Nanobody substitutions at a mixed polar and nonpolar site on an archaeal DUF2551 protein

The site on this DUF2551 domain-containing protein from Archaeoglobi mixes nonpolar side chains with acidic, basic and neutral polar groups on a largely helical surface. A binder has to cover the nonpolar parts while giving partners to any polar groups it removes from water. All structures here are modeled, and every effect on binding is a prediction, not a measurement.

Target sequence: MREVVERLKAYLARDRTGLRRELLLIFLQGGKYSSSEIHDLLKSKGYDVNQKGVSAMIGIIGSRLGIIKSEGGDKRKYYLKKEYVELVREIVEANL

Starting nanobody (VHH): EVQLVESGGGLVQAGGSLRLSCVASGIIIENILMAWYRQPPGNERDWVATIVKSTTVYADSVKGRFTVSRDNAKNTLYLQMNSLEPEDTATYYCWDQRNRIWGQGTLVTVSS

Co-folded model of the target and the binder:
Amino acid sequence: MREVVERLKAYLARDRTGLRRELLLIFLQGGKYSSSEIHDLLKSKGYDVNQKGVSAMIGIIGSRLGIIKSEGGDKRKYYLKKEYVELVREIVEANL
Amino acid sequence: EVQLVESGGGLVQAGGSLRLSCVASGIIIENILMAWYRQPPGNERDWVATIVKSTTVYADSVKGRFTVSRDNAKNTLYLQMNSLEPEDTATYYCWDQRNRIWGQGTLVTVSS
């Protein structure tokens, strides 16, 4: 329980460019996104990130933080687990 | 104060079209993430689409039928809805996560 809070805070504490925060803001806006859609949204926000970098960040958020789900077949979609939405919002907004 | 005001809802027959507007005040929407949501009667709000600048992402249920656009001069977000189906009946909201703001919503009713 508290372990997710500390891992999320640590994840954001190393976010020098704001890229990690912006990724979480995309998930907080709601919706289900493929990694390519997340890449396109981040590039539109002005971040210079390649597809491999986006996939790596999604992998960390899934495996180390455990706050996202995935669904789908050929194009996998990602979204926040409902039980973590308010926790993620609170921590992300505290760092704005 | 930041406000979002949706309009353009109404009664339409299946197969028809409507264009919804979301007029923003107190913020400039040109470069922020915005979303459209909808709430069918008696159900939770469902995500419809997300937009930043010219990039849009749609829920699978509306892809190909709905188009989001923005008029920066009018600070207005649009949702063009084509090929409407009865299951599209809902109150439609625009949403801004950073300001935690919903509009009042605009009701769309699609009859068969």

Numbering is sequential along each chain and follows no antibody scheme. All substitutions are in the binder, and each trial is made on the running best and compared with it.

Trial 1. Changing alanine 35 to valine in CDR1 is predicted to improve binding, and the substitution is kept. Both residues lie against target Gln29, where the branched valine may fill space better. Elsewhere, CDR2 gains contacts with target Leu41 and Ser44, while the binder loses packing against Ile26, a hydrogen bond to Lys45 and a salt bridge to Lys82.

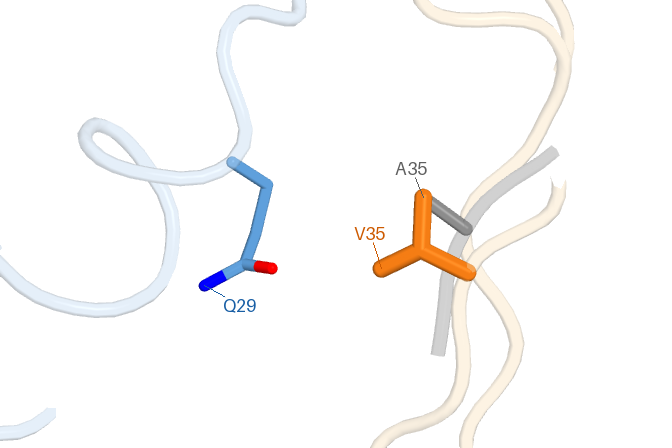
Alanine 35 to valine beside target Gln29, with the old side chain gray, the new one orange and the target blue. Here and below, any dashes link polar atoms that lie close in one sampled model; the text follows the consensus of the predictions, so the two can differ.

Trial 2. Together, isoleucine 28 to threonine, leucine 33 to glutamine and glutamine 97 to tyrosine are predicted to improve binding, and all are carried forward. In CDR1, position 28 has no steady contact before or after, while Gln33 keeps leucine's contact with target Gln29 and adds hydrogen bonds, including to Lys45 and the Ile26 backbone. In CDR3, Tyr97 extends the packing from target Gln29 to Leu25, Leu28 and Glu93. This trial alone cannot divide the credit.

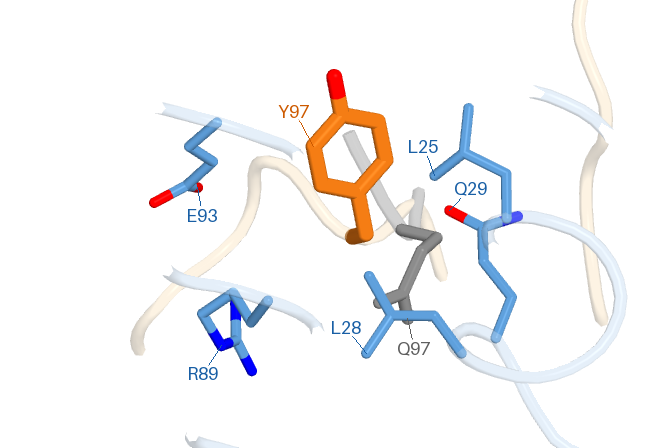
Glutamine 97 to tyrosine near target Leu25, Leu28, Gln29 and Glu93, with the old binder laid onto the new pose.

Trial 3. Threonine 50 to proline, valine 52 to isoleucine and tyrosine 97 to leucine are predicted to impair binding greatly. No reliable complex emerges. Proline cannot make the hydrogen bond from Thr50 to target Tyr33 and may distort CDR2, while leucine lacks tyrosine's broad ring.

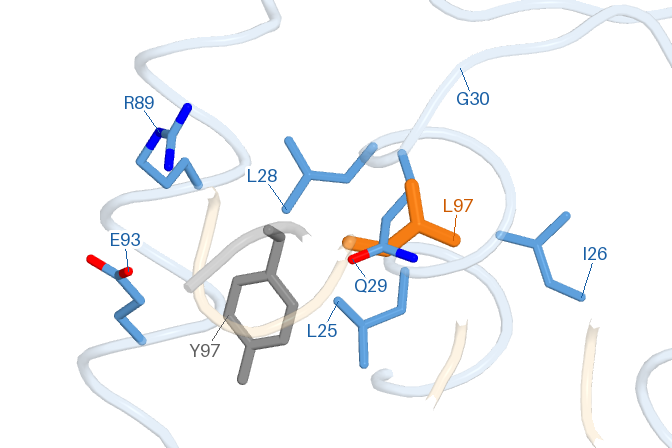
Tyrosine 97 to leucine, laid onto the earlier pose near target Leu25, Leu28 and Gln29.

Trial 4. Combining glutamine 33 to arginine, threonine 50 to valine and threonine 55 to serine is predicted to impair binding severely. The binder cannot be placed with confidence. Arginine may be repelled by target Lys45, valine removes the hydroxyl that bonded to target Tyr33, and serine offers less surface to Asp40 and Leu41.

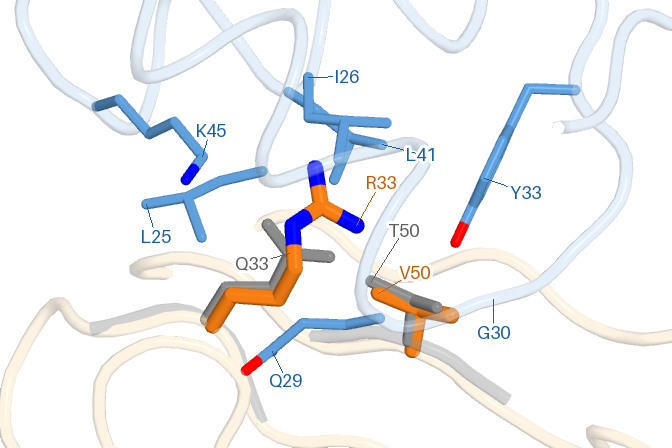
Glutamine 33 to arginine and threonine 50 to valine, overlaid on the earlier pose near target Gln29, Tyr33 and Lys45.

Trial 5. Glutamine 33 to arginine, threonine 55 to lysine and arginine 100 to tryptophan are predicted to impair binding sharply, leaving no dependable pose. Possible causes include added positive charge near target Lys45 and the loss of salt bridges from binder Arg100 to target Glu86 and Glu93.

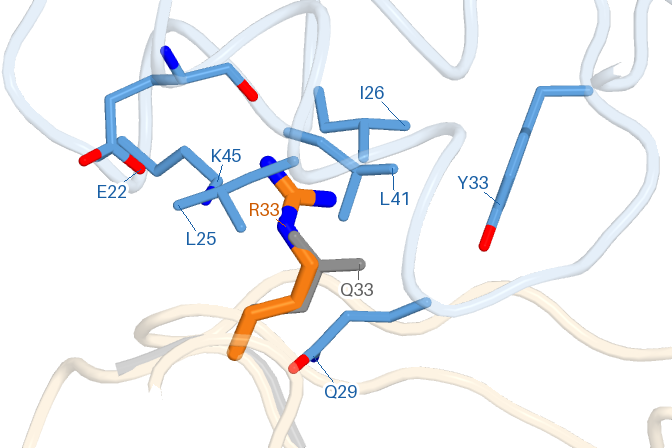
Glutamine 33 to arginine, placed on the earlier pose near target Glu22, Ile26 and Lys45.

Trial 6. With glutamine 33 to leucine, valine 52 to isoleucine and threonine 55 to valine, predicted binding is about unchanged, so the running best stands. Leu33 touches target Ile26 and Gln29 without glutamine's hydrogen bonds, Ile52 newly reaches Ile26, and Val55 rests against Asp40, Leu41 and Ser44. The added packing may offset both the lost polar contacts and binder Tyr97's separation from Gln29.

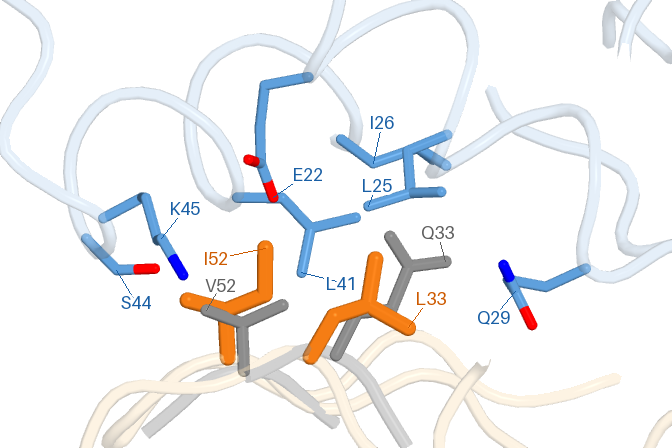
Glutamine 33 to leucine and valine 52 to isoleucine among target Ile26, Gln29, Leu41 and Lys45.

Trial 7. Glutamine 33 to methionine, threonine 50 to lysine and aspartate 96 to serine are predicted to impair binding greatly. The bound arrangement is uncertain. Methionine lacks glutamine's amide, and a long, charged lysine may fit poorly against target Tyr33 and Leu41. Binder Asp96 only grazes target Gln29 in the running best.

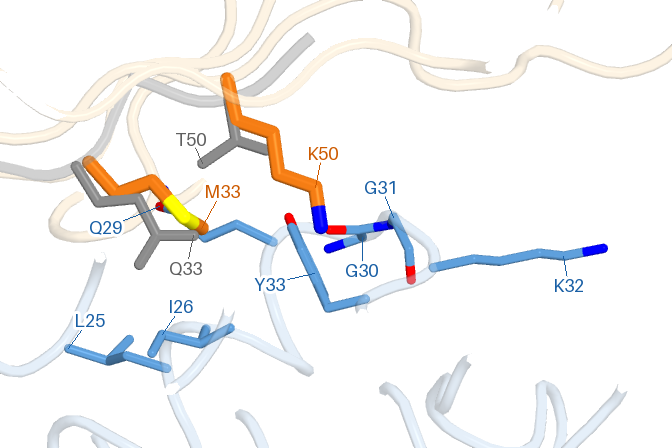
Glutamine 33 to methionine and threonine 50 to lysine, laid onto the earlier pose near target Ile26, Gln29 and Tyr33.

Trial 8. Arginine 98 to lysine in CDR3 is predicted to impair binding. The charge is conserved and neither residue holds a steady target contact here, so the contacts do not explain the result.

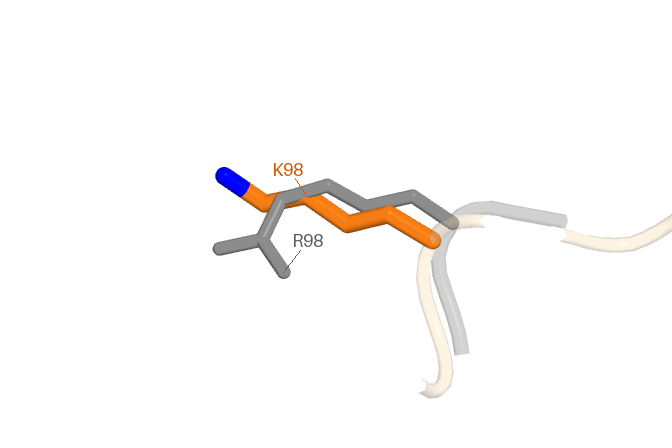
Arginine 98 to lysine, with no target residue close enough to draw.

Trial 9. Shortening glutamine 33 to asparagine is predicted to impair binding. Asn33 stays on target Gln29 and gains a hydrogen bond to Glu22, but loses Ile26 and Lys45. With one methylene fewer, the amide apparently cannot reach its former partners.

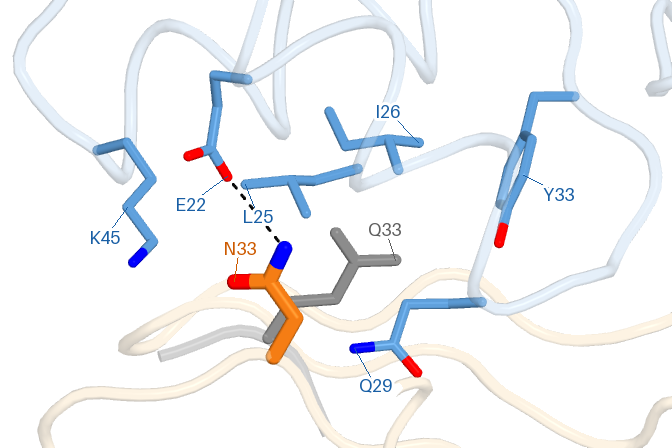
Glutamine 33 to asparagine with target Glu22, Ile26, Gln29 and Lys45.

Trial 10. Returning tyrosine 97 to glutamine is predicted to impair binding severely. Gln97 still touches target Leu25 and Gln29, but loses packing against Leu28 and Glu93 and backbone hydrogen bonds to Gln29 and Arg89. This isolated reversal suggests that tyrosine supplies much of the gain in trial 2.

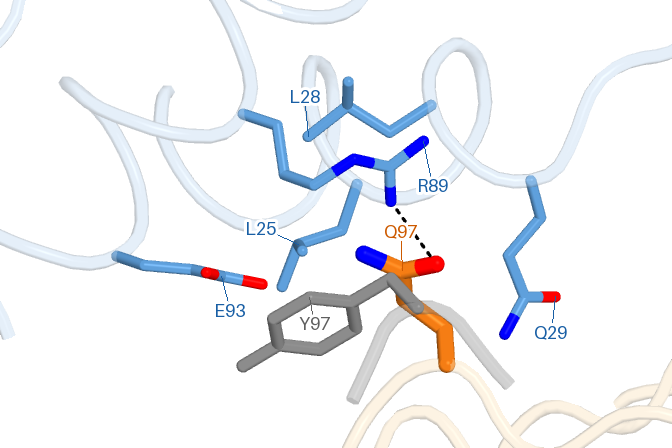
Tyrosine 97 to glutamine beside target Leu25, Leu28, Gln29, Arg89 and Glu93.

Trial 11. Valine 52 to glycine, tyrosine 97 to arginine and asparagine 99 to glycine are predicted to impair binding greatly, and no trustworthy complex results. Besides the loss of the aromatic ring, Gly52 has no side chain to cover target Leu41, Ser44 and Lys45. Binder Asn99 only brushes target Arg89, though glycine there may loosen CDR3.

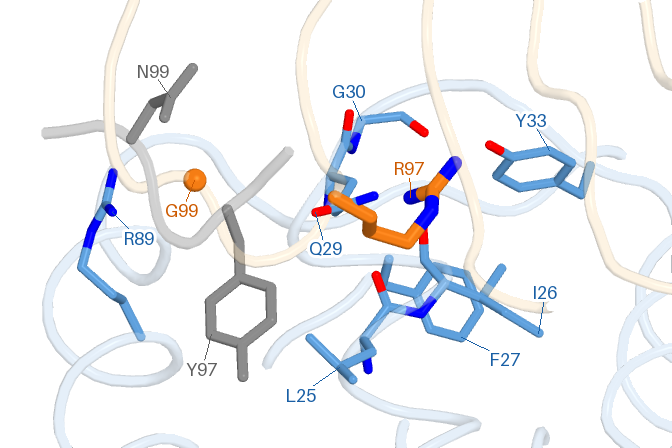
Tyrosine 97 to arginine and asparagine 99 to glycine, overlaid on the earlier pose near target Leu25, Gln29 and Arg89.

Trial 12. The set of glutamine 33 to leucine, tyrosine 97 to isoleucine and arginine 100 to proline is predicted to impair binding. Leu33 loses target Lys45, Ile97 retains Leu28 and Gln29 but not Leu25 or Glu93, and Pro100 forfeits the salt bridges to Glu86 and Glu93. Any of these could contribute.

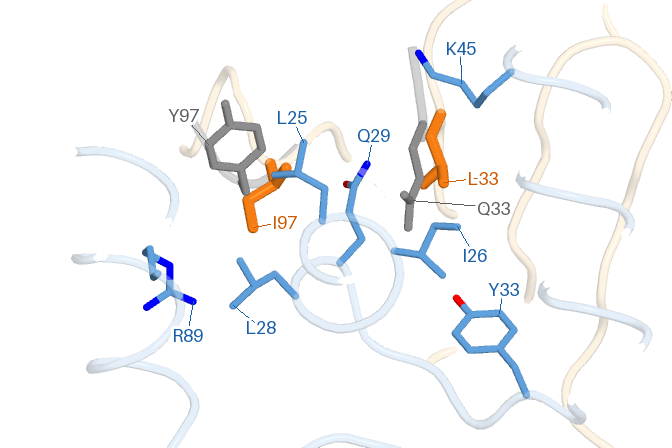
Tyrosine 97 to isoleucine and glutamine 33 to leucine near target Leu25, Leu28, Gln29 and Lys45.

Trial 13. On its own, tyrosine 97 to arginine is predicted to impair binding sharply. No convincing pose remains. A flexible cation probably suits target Leu25 and Leu28 poorly, and nearby Arg89 may repel it.

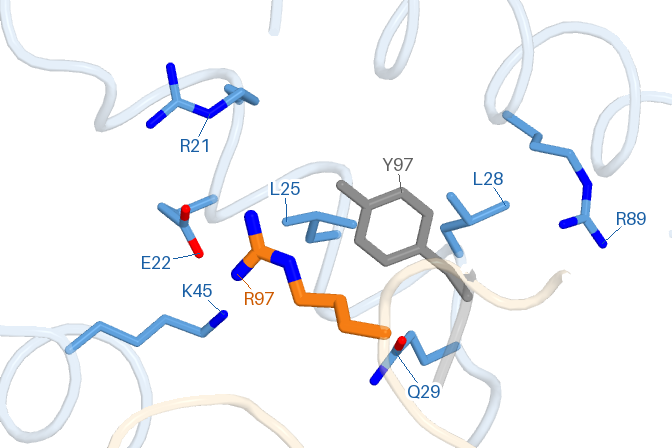
Tyrosine 97 to arginine, placed on the earlier pose near target Leu25, Leu28 and Arg89.

Trial 14. Glutamine 33 to glutamate, threonine 50 to valine and valine 57 to lysine are predicted to impair binding greatly, with the binder's placement unresolved. Glutamate's side chain cannot donate a hydrogen bond to the target Ile26 backbone, Val50 has no hydroxyl for target Tyr33, and Lys57 brings charge where valine covered Tyr33, Glu37 and Leu41. Their separate effects are unknown.

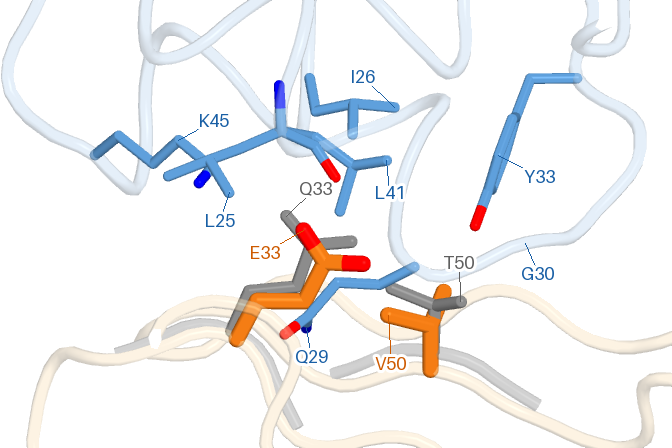
Glutamine 33 to glutamate and threonine 50 to valine, laid onto the earlier pose near target Ile26, Tyr33 and Lys45.

Trial 15. Threonine 55 to valine in CDR2 leaves predicted binding essentially unchanged and is not kept. The similarly shaped valine preserves contact with target Asp40 and Leu41 and trades a hydrogen bond to Ser44 for packing. A new backbone hydrogen bond from binder Val52 to Ser44 may compensate.

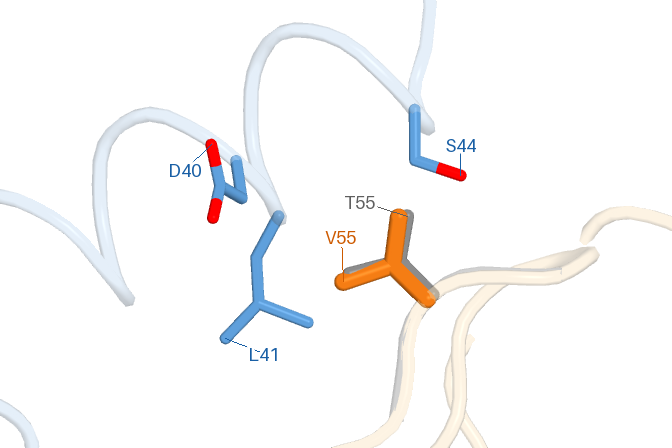
Threonine 55 to valine against target Asp40, Leu41 and Ser44.

Trial 16. Threonine 55 to valine, tryptophan 95 to asparagine and arginine 100 to lysine are predicted to improve binding, and this variant becomes the running best. Val55 packs as in trial 15. Trp95 only skims the target and Asn95 has no steady contact, while Lys100 keeps the salt bridge to target Glu93, loses Glu86 and avoids the like charge of Arg89. Target Gln29 gains hydrogen bonds from the side chains of binder Gln33 and Thr50, but loses its bond to the Gln33 backbone and its packing with Gln33 and Val35. Since Val55 alone is neutral, the gain probably involves position 95, position 100 or both.

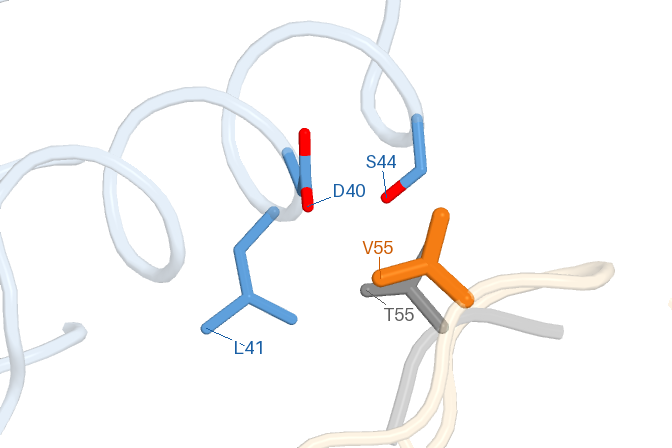
Threonine 55 to valine beside target Asp40, Leu41 and Ser44.

Trial 17. In this background, tyrosine 97 to glutamine is predicted to impair binding severely. Tyrosine lies against target Leu25 and Gln29 and hydrogen-bonds to their backbones, whereas glutamine only touches Gln29. The pose shifts, parting binder Thr50 from Gln29 and binder Lys63 from Glu37, which suggests that tyrosine helps position the whole interface.

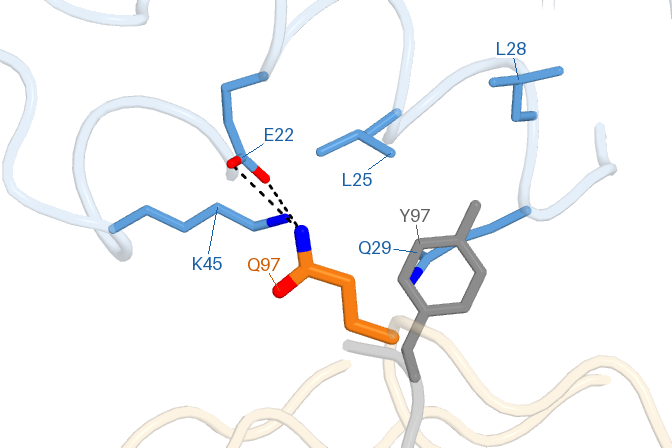
Tyrosine 97 to glutamine near target Leu25, Leu28 and Gln29.

The best design overall comes from trial 16 and carries Thr28, Gln33, Val35, Val55, Asn95, Tyr97 and Lys100. Its interface is modeled with confidence, and it is predicted to bind far better than the starting nanobody.

Final sequence: EVQLVESGGGLVQAGGSLRLSCVASGITIENIQMVWYRQPPGNERDWVATIVKSVTVYADSVKGRFTVSRDNAKNTLYLQMNSLEPEDTATYYCNDYRNKIWGQGTLVTVSS

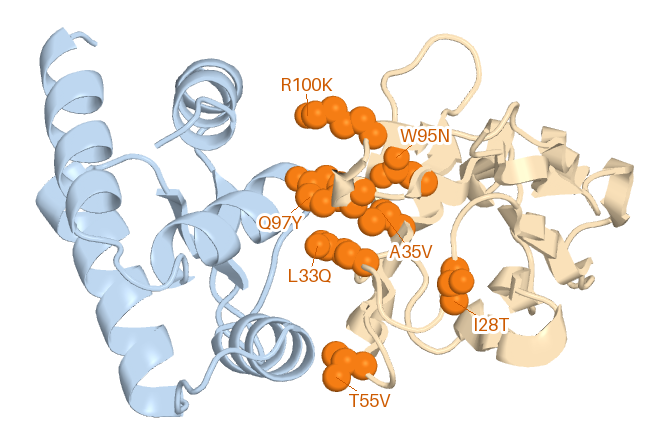
The final complex, with the target pale blue, the binder pale orange and side chains that differ from the start as orange spheres.

The predictions favor a binder that surrounds target Gln29 with hydrogen-bonding groups and covers the neighboring leucines. The clearest preference is tyrosine at binder position 97, offering a ring and a hydroxyl near target Leu25 and Gln29. At 33, glutamine reaches target Lys45 and is favored over asparagine, although leucine is tolerated in one combination. Valine is favored over alanine at 35, and arginine over lysine at 98. Compact side chains at 52, 55 and 57 cover the helix around target Leu41, with threonine or valine acceptable at 55. In the final model, binder Asp60, Lys63, Arg98 and Lys100 pair with target Lys77, Glu37, Glu22 and Glu93, respectively.

The predictions most clearly disfavor glutamine or arginine at binder position 97. They also argue against charge at 33, lysine at 55 or 57, and replacing Thr50, although these appear only alongside other substitutions.